# Varying an antibody Fv against a DUF4240 protein

The target is a DUF4240 domain-containing protein from Bacteroidota.

Target sequence: MNSNELKSFWSVIEQSQNNVNRLQTILENYTKEELIKFQEIFVELSAELKDEPYIDYMEDSEDGIEDIANWIVSKGEIFYNNILNNPEKTPYSVENLTDEILYGIADDVCFEKYGITTGIW

Starting Fv, with VH and VL each numbered sequentially: VH: QVQLVQSGAEVKKPGASVKVSCKASGYDFKEFAMHWVRQAPGQGLEWMGYIRIHDAKTKYAQNFQDRVTMTRDTSISTAYMELSRLRSDDTAVYYCARYVGGDEEYTDAYWGQGTTVTVSS VL: DIVMSQSPSSLSASVGDRVTITCKSSQSVYKSLSGKELLAWYQQKPGKSPKLLIYWADKLASGVPDRFSGSGSGTDFTLTISSLQPEDFATYYCQQYADGYTFGQGTKLEIK

Modelled complex:
Amino acid sequence: MNSNELKSFWSVIEQSQNNVNRLQTILENYTKEELIKFQEIFVELSAELKDEPYIDYMEDSEDGIEDIANWIVSKGEIFYNNILNNPEKTPYSVENLTDEILYGIADDVCFEKYGITTGIW
Amino acid sequence: QVQLVQSGAEVKKPGASVKVSCKASGYDFKEFAMHWVRQAPGQGLEWMGYIRIHDAKTKYAQNFQDRVTMTRDTSISTAYMELSRLRSDDTAVYYCARYVGGDEEYTDAYWGQGTTVTVSS
Amino acid sequence: DIVMSQSPSSLSASVGDRVTITCKSSQSVYKSLSGKELLAWYQQKPGKSPKLLIYWADKLASGVPDRFSGSGSGTDFTLTISSLQPEDFATYYCQQYADGYTFGQGTKLEIK
Repeated sequence: MNSNELKSFWSVIEQSQNNVNRLQTILENYTKEELIKFQEIFVELSAELKDEPYIDYMEDSEDGIEDIANWIVSKGEIFYNNILNNPEKTPYSVENLTDEILYGIADDVCFEKYGITTGIW
Repeated sequence: QVQLVQSGAEVKKPGASVKVSCKASGYDFKEFAMHWVRQAPGQGLEWMGYIRIHDAKTKYAQNFQDRVTMTRDTSISTAYMELSRLRSDDTAVYYCARYVGGDEEYTDAYWGQGTTVTVSS
Repeated sequence: DIVMSQSPSSLSASVGDRVTITCKSSQSVYKSLSGKELLAWYQQKPGKSPKLLIYWADKLASGVPDRFSGSGSGTDFTLTISSLQPEDFATYYCQQYADGYTFGQGTKLEIK
């Protein structure tokens, strides 16, 4: 991904204000190709956190690790970068915060508009 | 070519459950939802719900919300529909179907051959 | 839930007749996100799975004869068979797929 694509991605996350319905409204204006790109960037950023040293601070379950990584991306660029620079601040669990996770919204919009998901997971 | 092959006919008593399978071939199983539709003898088609294959997200028709469970096994390209607390008016042919909505490349729908479920004392 | 109402519930016609079946939805089936009327028509013969005839309200599915046509928008839709053939004896269903996936109750077409 290039710098302009990443900047656009974070701007959309910021505009959503950690709210699934607001993100859905924003993404409803996206083409299929734009939805796929959004999901690709989301998955790439999340994948950076599913590795050492960050997973050393997380609960020991695949679903938990996935949720934590996706939640950190959902919190926006400043929060994401703070975790990158301070791995010990990685939350152990986001069990009570899963309604803030923005991971699946591009798939929901893609499915509603085009009858298929982004194909990115 | 796309095929949806369903499990064989079932005879059940009231209060039991039935689980119908639908094996898909000829397409990328994970990219689509699988729908379930039933038809009582001499009656019309009744949509029961769908399962989105890649993430197992479901939507059920209101009439079935508390009795139906849809699942899938991506390793064998098979979707399942389980209907519990059977009554005599659940006697019907049960179909799986793959629809594709607003995607400009999709123009067809595919149906399984149907599974007859008979509920009698 | 969007309710679909078909009319008539049954009819008899002769080979060569023009046949019209109507379908009315309780809400618009136009999906602004896709720009389409998300309405389909199916044909079902006894003992067989349904067969797609029309999608997006007015587009003919692959392999369907051009004597079949669909029209309408919003809440009111029509299936037309311009010159009825013996093989058109069947039951016809409309289906909306804009919000959920609900069917009309069906129209049984009998050949005189």

None of these antibodies has been made or assayed, so every structure and outcome is a prediction.

## 1. VH R52->Y

In CDR-H2, VH R52 forms a salt bridge with target D108 and rests against target F111 and T117. With tyrosine in its place, the design comes out behind in the prediction, and the starting Fv remains the baseline.

The tyrosine cannot be placed reliably, but losing the positive charge beside an aspartate is a likely cost.

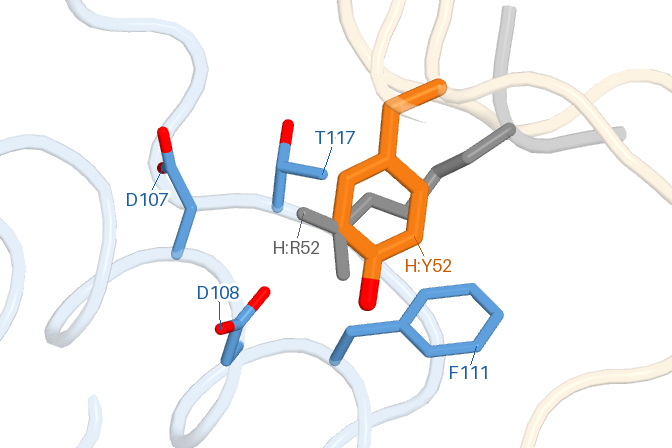
VH R52->Y, with the old side chain in gray, the new one in orange, and target D107, D108, F111 and T117 in blue. The close-ups each come from a single predicted structure, whose polar contacts are dashed; the text follows the consensus of the predictions, so the two can differ.

## 2. VH E31->I

VH E31, in CDR-H1, only grazes target I116 and T117. Isoleucine here is far superior by the score, and this design becomes the baseline.

The new side chain lies against target I116, while its backbone hydrogen-bonds to that of target T117. A hydrophobic neighbor probably suits the target's isoleucine much better than a carboxylate does.

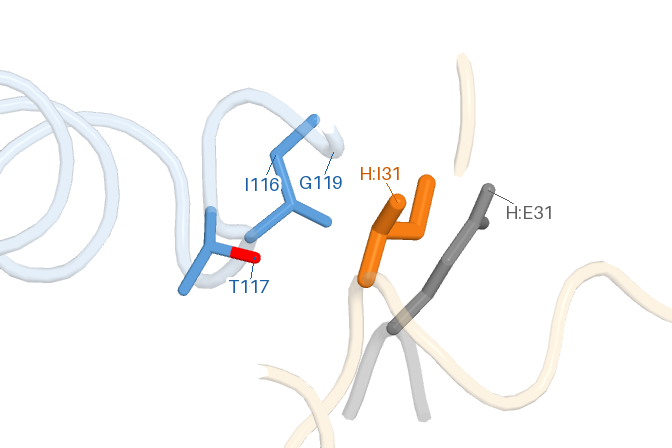
VH E31->I beside target I116, T117 and G119.

## 3. VL Y101->F

This mutation removes the hydroxyl from VL Y101, a CDR-L3 residue in marginal contact with target F111. It is predicted to be harmful and is dropped.

The phenylalanine makes no lasting contact with the target. The hydroxyl may support the antibody's own structure, but the contacts do not explain the loss.

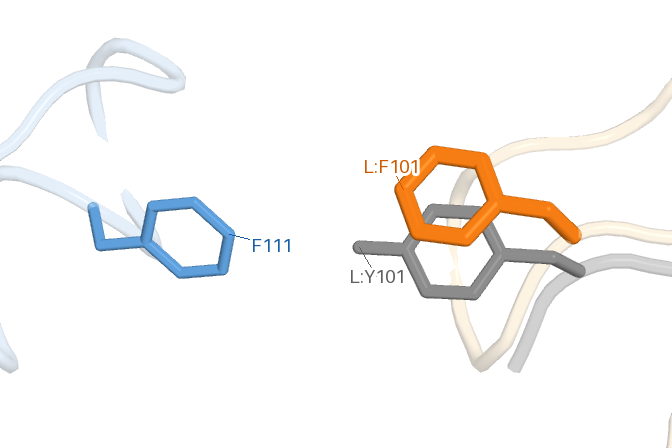
VL Y101->F near target F111.

## 4. VH G101->T and G102->Q

Two CDR-H3 glycines gain side chains. VH G101 brushes target Y114 and G115, and VH G102 shares a backbone hydrogen bond with target Y114. The pair comes out ahead in the prediction, and both join the baseline.

VH T101 hydrogen-bonds to the backbone of target Y114 and sits against target G115. VH Q102 keeps the glycine's bond, leans on target Y114, and adds bonds to the backbone of target E112 and G115. Polar side chains seem to suit this accessible main chain, though neither mutation can be credited alone.

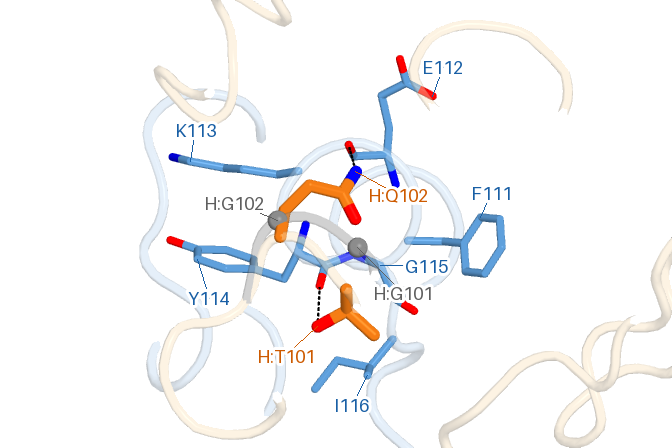
VH G101->T and G102->Q along target residues F111 to I116.

## 5. VH T101->Y and D103->W

VH T101 contacts target Y114 and G115, while VH D103 has a salt bridge to target K32 and a backbone bond to target Y114. Making both aromatic is inferior by the score, so the baseline stands.

The tryptophan lies against target K32, Y114 and I116 but cannot form the salt bridge, and the tyrosine finds no stable partner. Some contacts appear elsewhere, yet VH Q102 loses its hydrogen bonds to the target. The added bulk may displace the loop, and either mutation could be responsible.

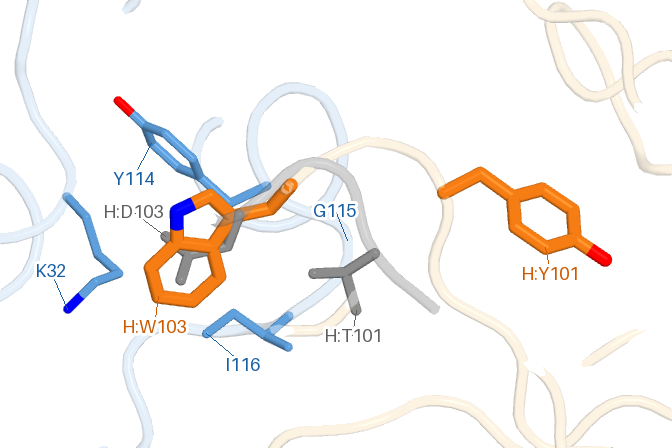
VH T101->Y and D103->W with target K32, Y114, G115 and I116.

## 6. VH E105->D

VH E105, also in CDR-H3, forms another salt bridge with target K32. Shortening it to aspartate leaves the prediction about level, and the baseline keeps glutamate.

The bridge survives, which suggests that either acid can reach the flexible lysine.

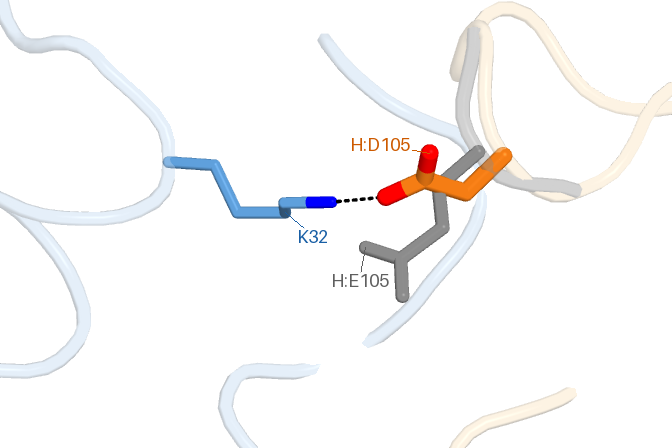
VH E105->D next to target K32.

## 7. VH K30->R

In the baseline, VH K30 of CDR-H1 rests on target G119 and W121. Arginine is predicted to be harmless but brings no clear gain, so it is not adopted.

It still touches target W121, as might be expected of another long, positive side chain.

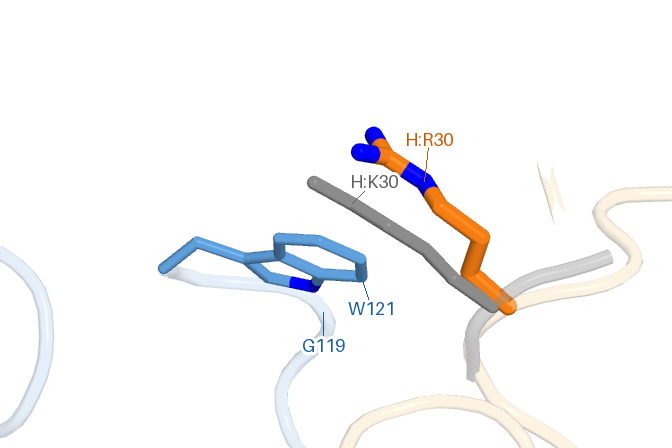
VH K30->R with target G119 and W121.

## 8. VH H54->L

VH H54, in CDR-H2, hydrogen-bonds to target D107 and the backbone of target I120, and also touches target T117, G119 and W121. Leucine is predicted to be helpful and enters the baseline.

It gives up both bonds but stays against target T117, G119 and W121. Elsewhere, the VH I31 backbone gains another bond to target T117, and VL S34 gains one to the backbone of target K113. A nonpolar group may fit better beside the tryptophan and let the surrounding loops settle.

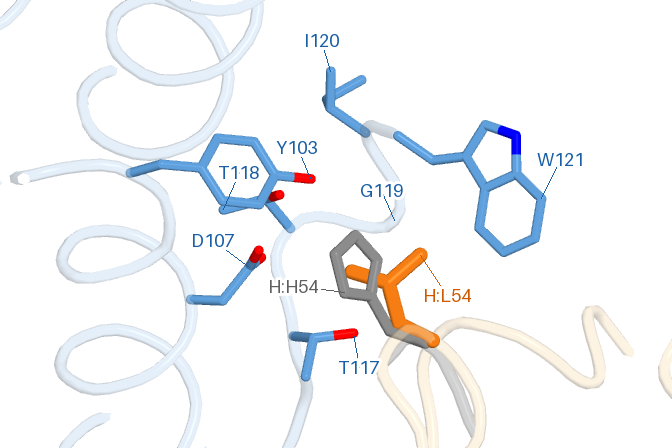
VH H54->L among target D107, T117, G119, I120 and W121.

## 9. VL A61->E

VL A61, in CDR-L2, has no consistent contact with the target. Glutamate makes little difference to the score and is left out.

It does not engage the target either, so its charge probably just faces solvent.

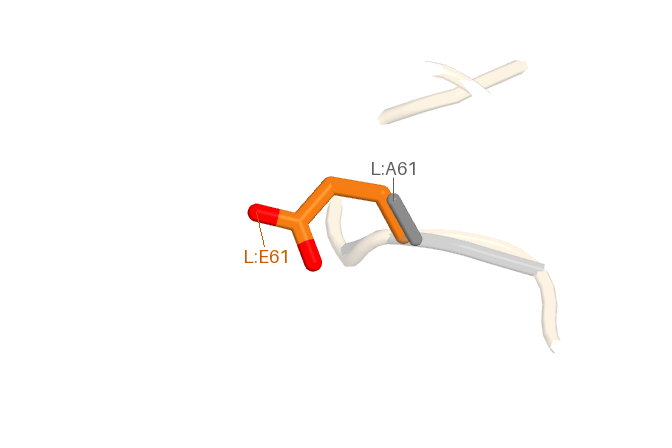
VL A61->E, with no target residue near enough to draw.

## 10. VH L54->Y

Tyrosine replaces VH L54, which lies against target T117, G119 and W121. In the prediction this design falls behind, and leucine stays.

The tyrosine hydrogen-bonds to target Y103, D107 and the I120 backbone, while VH K30 loses touch with target G119. As with histidine, the bonds may not repay the cost of stripping water from polar groups and fitting a ring here.

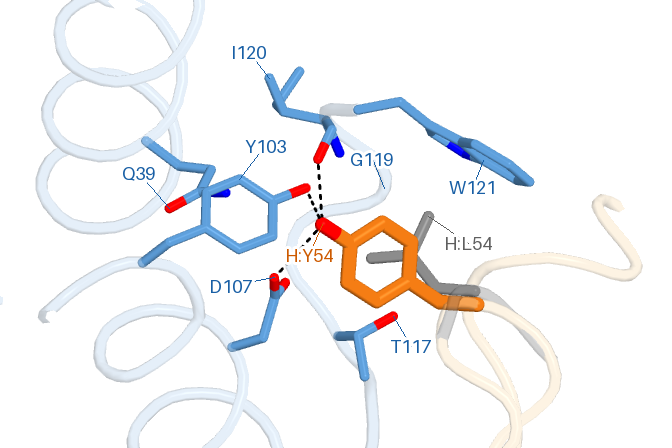
VH L54->Y with nearby target residues, including Y103, D107, I120 and W121.

## 11. VH A33->I and L54->Q

VH A33, in CDR-H1, touches target F111, and VH L54 meets the target loop at T117, G119 and W121. The double mutation is inferior by the score and is set aside.

The isoleucine still contacts target F111. The glutamine bonds to target D107, T117 and the backbone of G119 and I120, but no longer rests on W121, and VL S34 loses its bond to the target. This fits a nonpolar preference at VH position 54, although crowding by the isoleucine could also explain it.

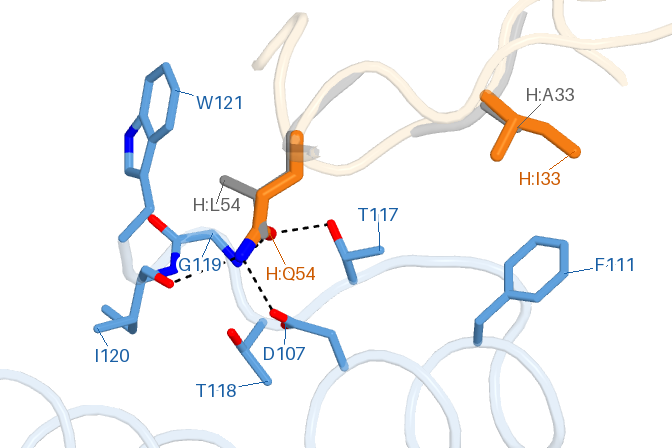
VH A33->I and L54->Q near target D107, F111 and residues T117 to W121.

## 12. VH K30->L

VH K30 now contacts only target G119. Swapping it for leucine gives roughly a tie in the prediction, and the baseline retains lysine.

The leucine hydrogen-bonds to target T117 through its backbone. With arginine also tolerated, neither the charge nor the exact shape seems important here.

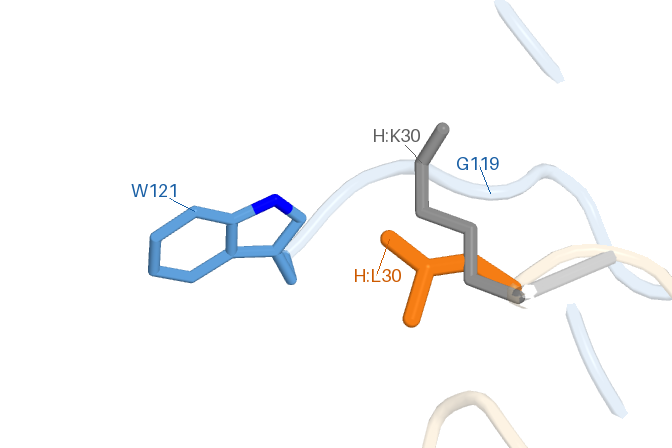
VH K30->L beside target G119 and W121.

## 13. VL S34->Y

VL S34, in CDR-L1, hydrogen-bonds to the backbone of target K113. Tyrosine comes out far behind in the prediction, so serine remains.

The new residue bonds to the backbone of target E112 and K113 and presses against the latter, while VL L33 loses contact with target E112. The ring may be too large for the site, but these modest changes do not account for so large a drop.

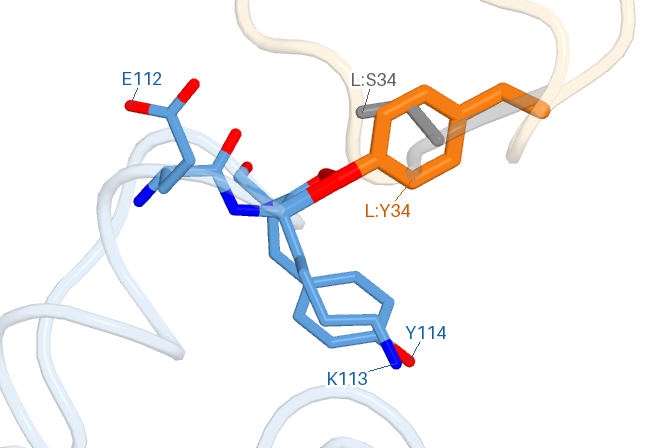
VL S34->Y with target E112, K113 and Y114.

## 14. VH T101->F

VH T101 bonds to the backbone of target Y114 and touches target G115. Phenylalanine is predicted to be very harmful, and the baseline is unchanged.

The ring holds no stable contact. VH V100 now reaches target G115, but VH Q102 and D103 lose their backbone bonds to target Y114, and VL S34 loses its bond to target K113. As in design 5, an aromatic residue here appears to push CDR-H3 out of register.

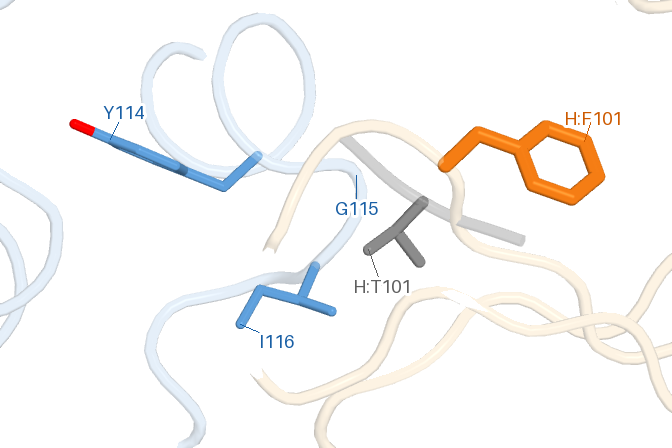
VH T101->F near target Y114, G115 and I116.

## The best design

Design 8 ranks highest, carrying VH E31->I, H54->L, G101->T and G102->Q. It is far superior to the starting Fv by the score, and its interface is modelled with confidence.

Final sequence: VH: QVQLVQSGAEVKKPGASVKVSCKASGYDFKIFAMHWVRQAPGQGLEWMGYIRILDAKTKYAQNFQDRVTMTRDTSISTAYMELSRLRSDDTAVYYCARYVTQDEEYTDAYWGQGTTVTVSS VL: DIVMSQSPSSLSASVGDRVTITCKSSQSVYKSLSGKELLAWYQQKPGKSPKLLIYWADKLASGVPDRFSGSGSGTDFTLTISSLQPEDFATYYCQQYADGYTFGQGTKLEIK

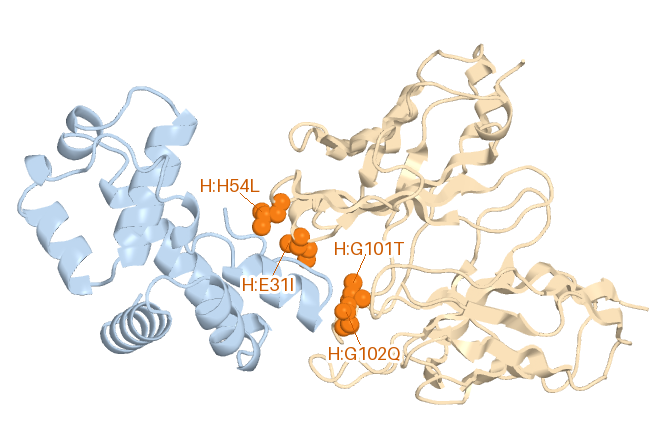
The final complex, with the target in pale blue, the Fv in pale orange, and side chains that differ from the start as orange spheres.

## What this target wants

Along the target loop from I116 to W121, the predictions favor aliphatic side chains: VH I31 against I116, and VH L54 against T117, G119 and W121. For the target backbone from E112 to G115, they favor polar, nonaromatic partners, namely VH T101, VH Q102 and VL S34.

Complementary charges surround these contacts. VH R52 and K57 pair with target D108, VH D103 and E105 with target K32, and VL K31 with target E112. The predictions support keeping VH R52 and VL Y101, while either acid serves at VH position 105. VH position 30 and VL position 61 tolerate the substitutions tried.

They argue against aromatic replacements at VH positions 52, 54 and 101 and VL position 34. Extra hydrogen bonds are a poor guide on their own, since several side chains that add them belong to designs predicted to bind less well.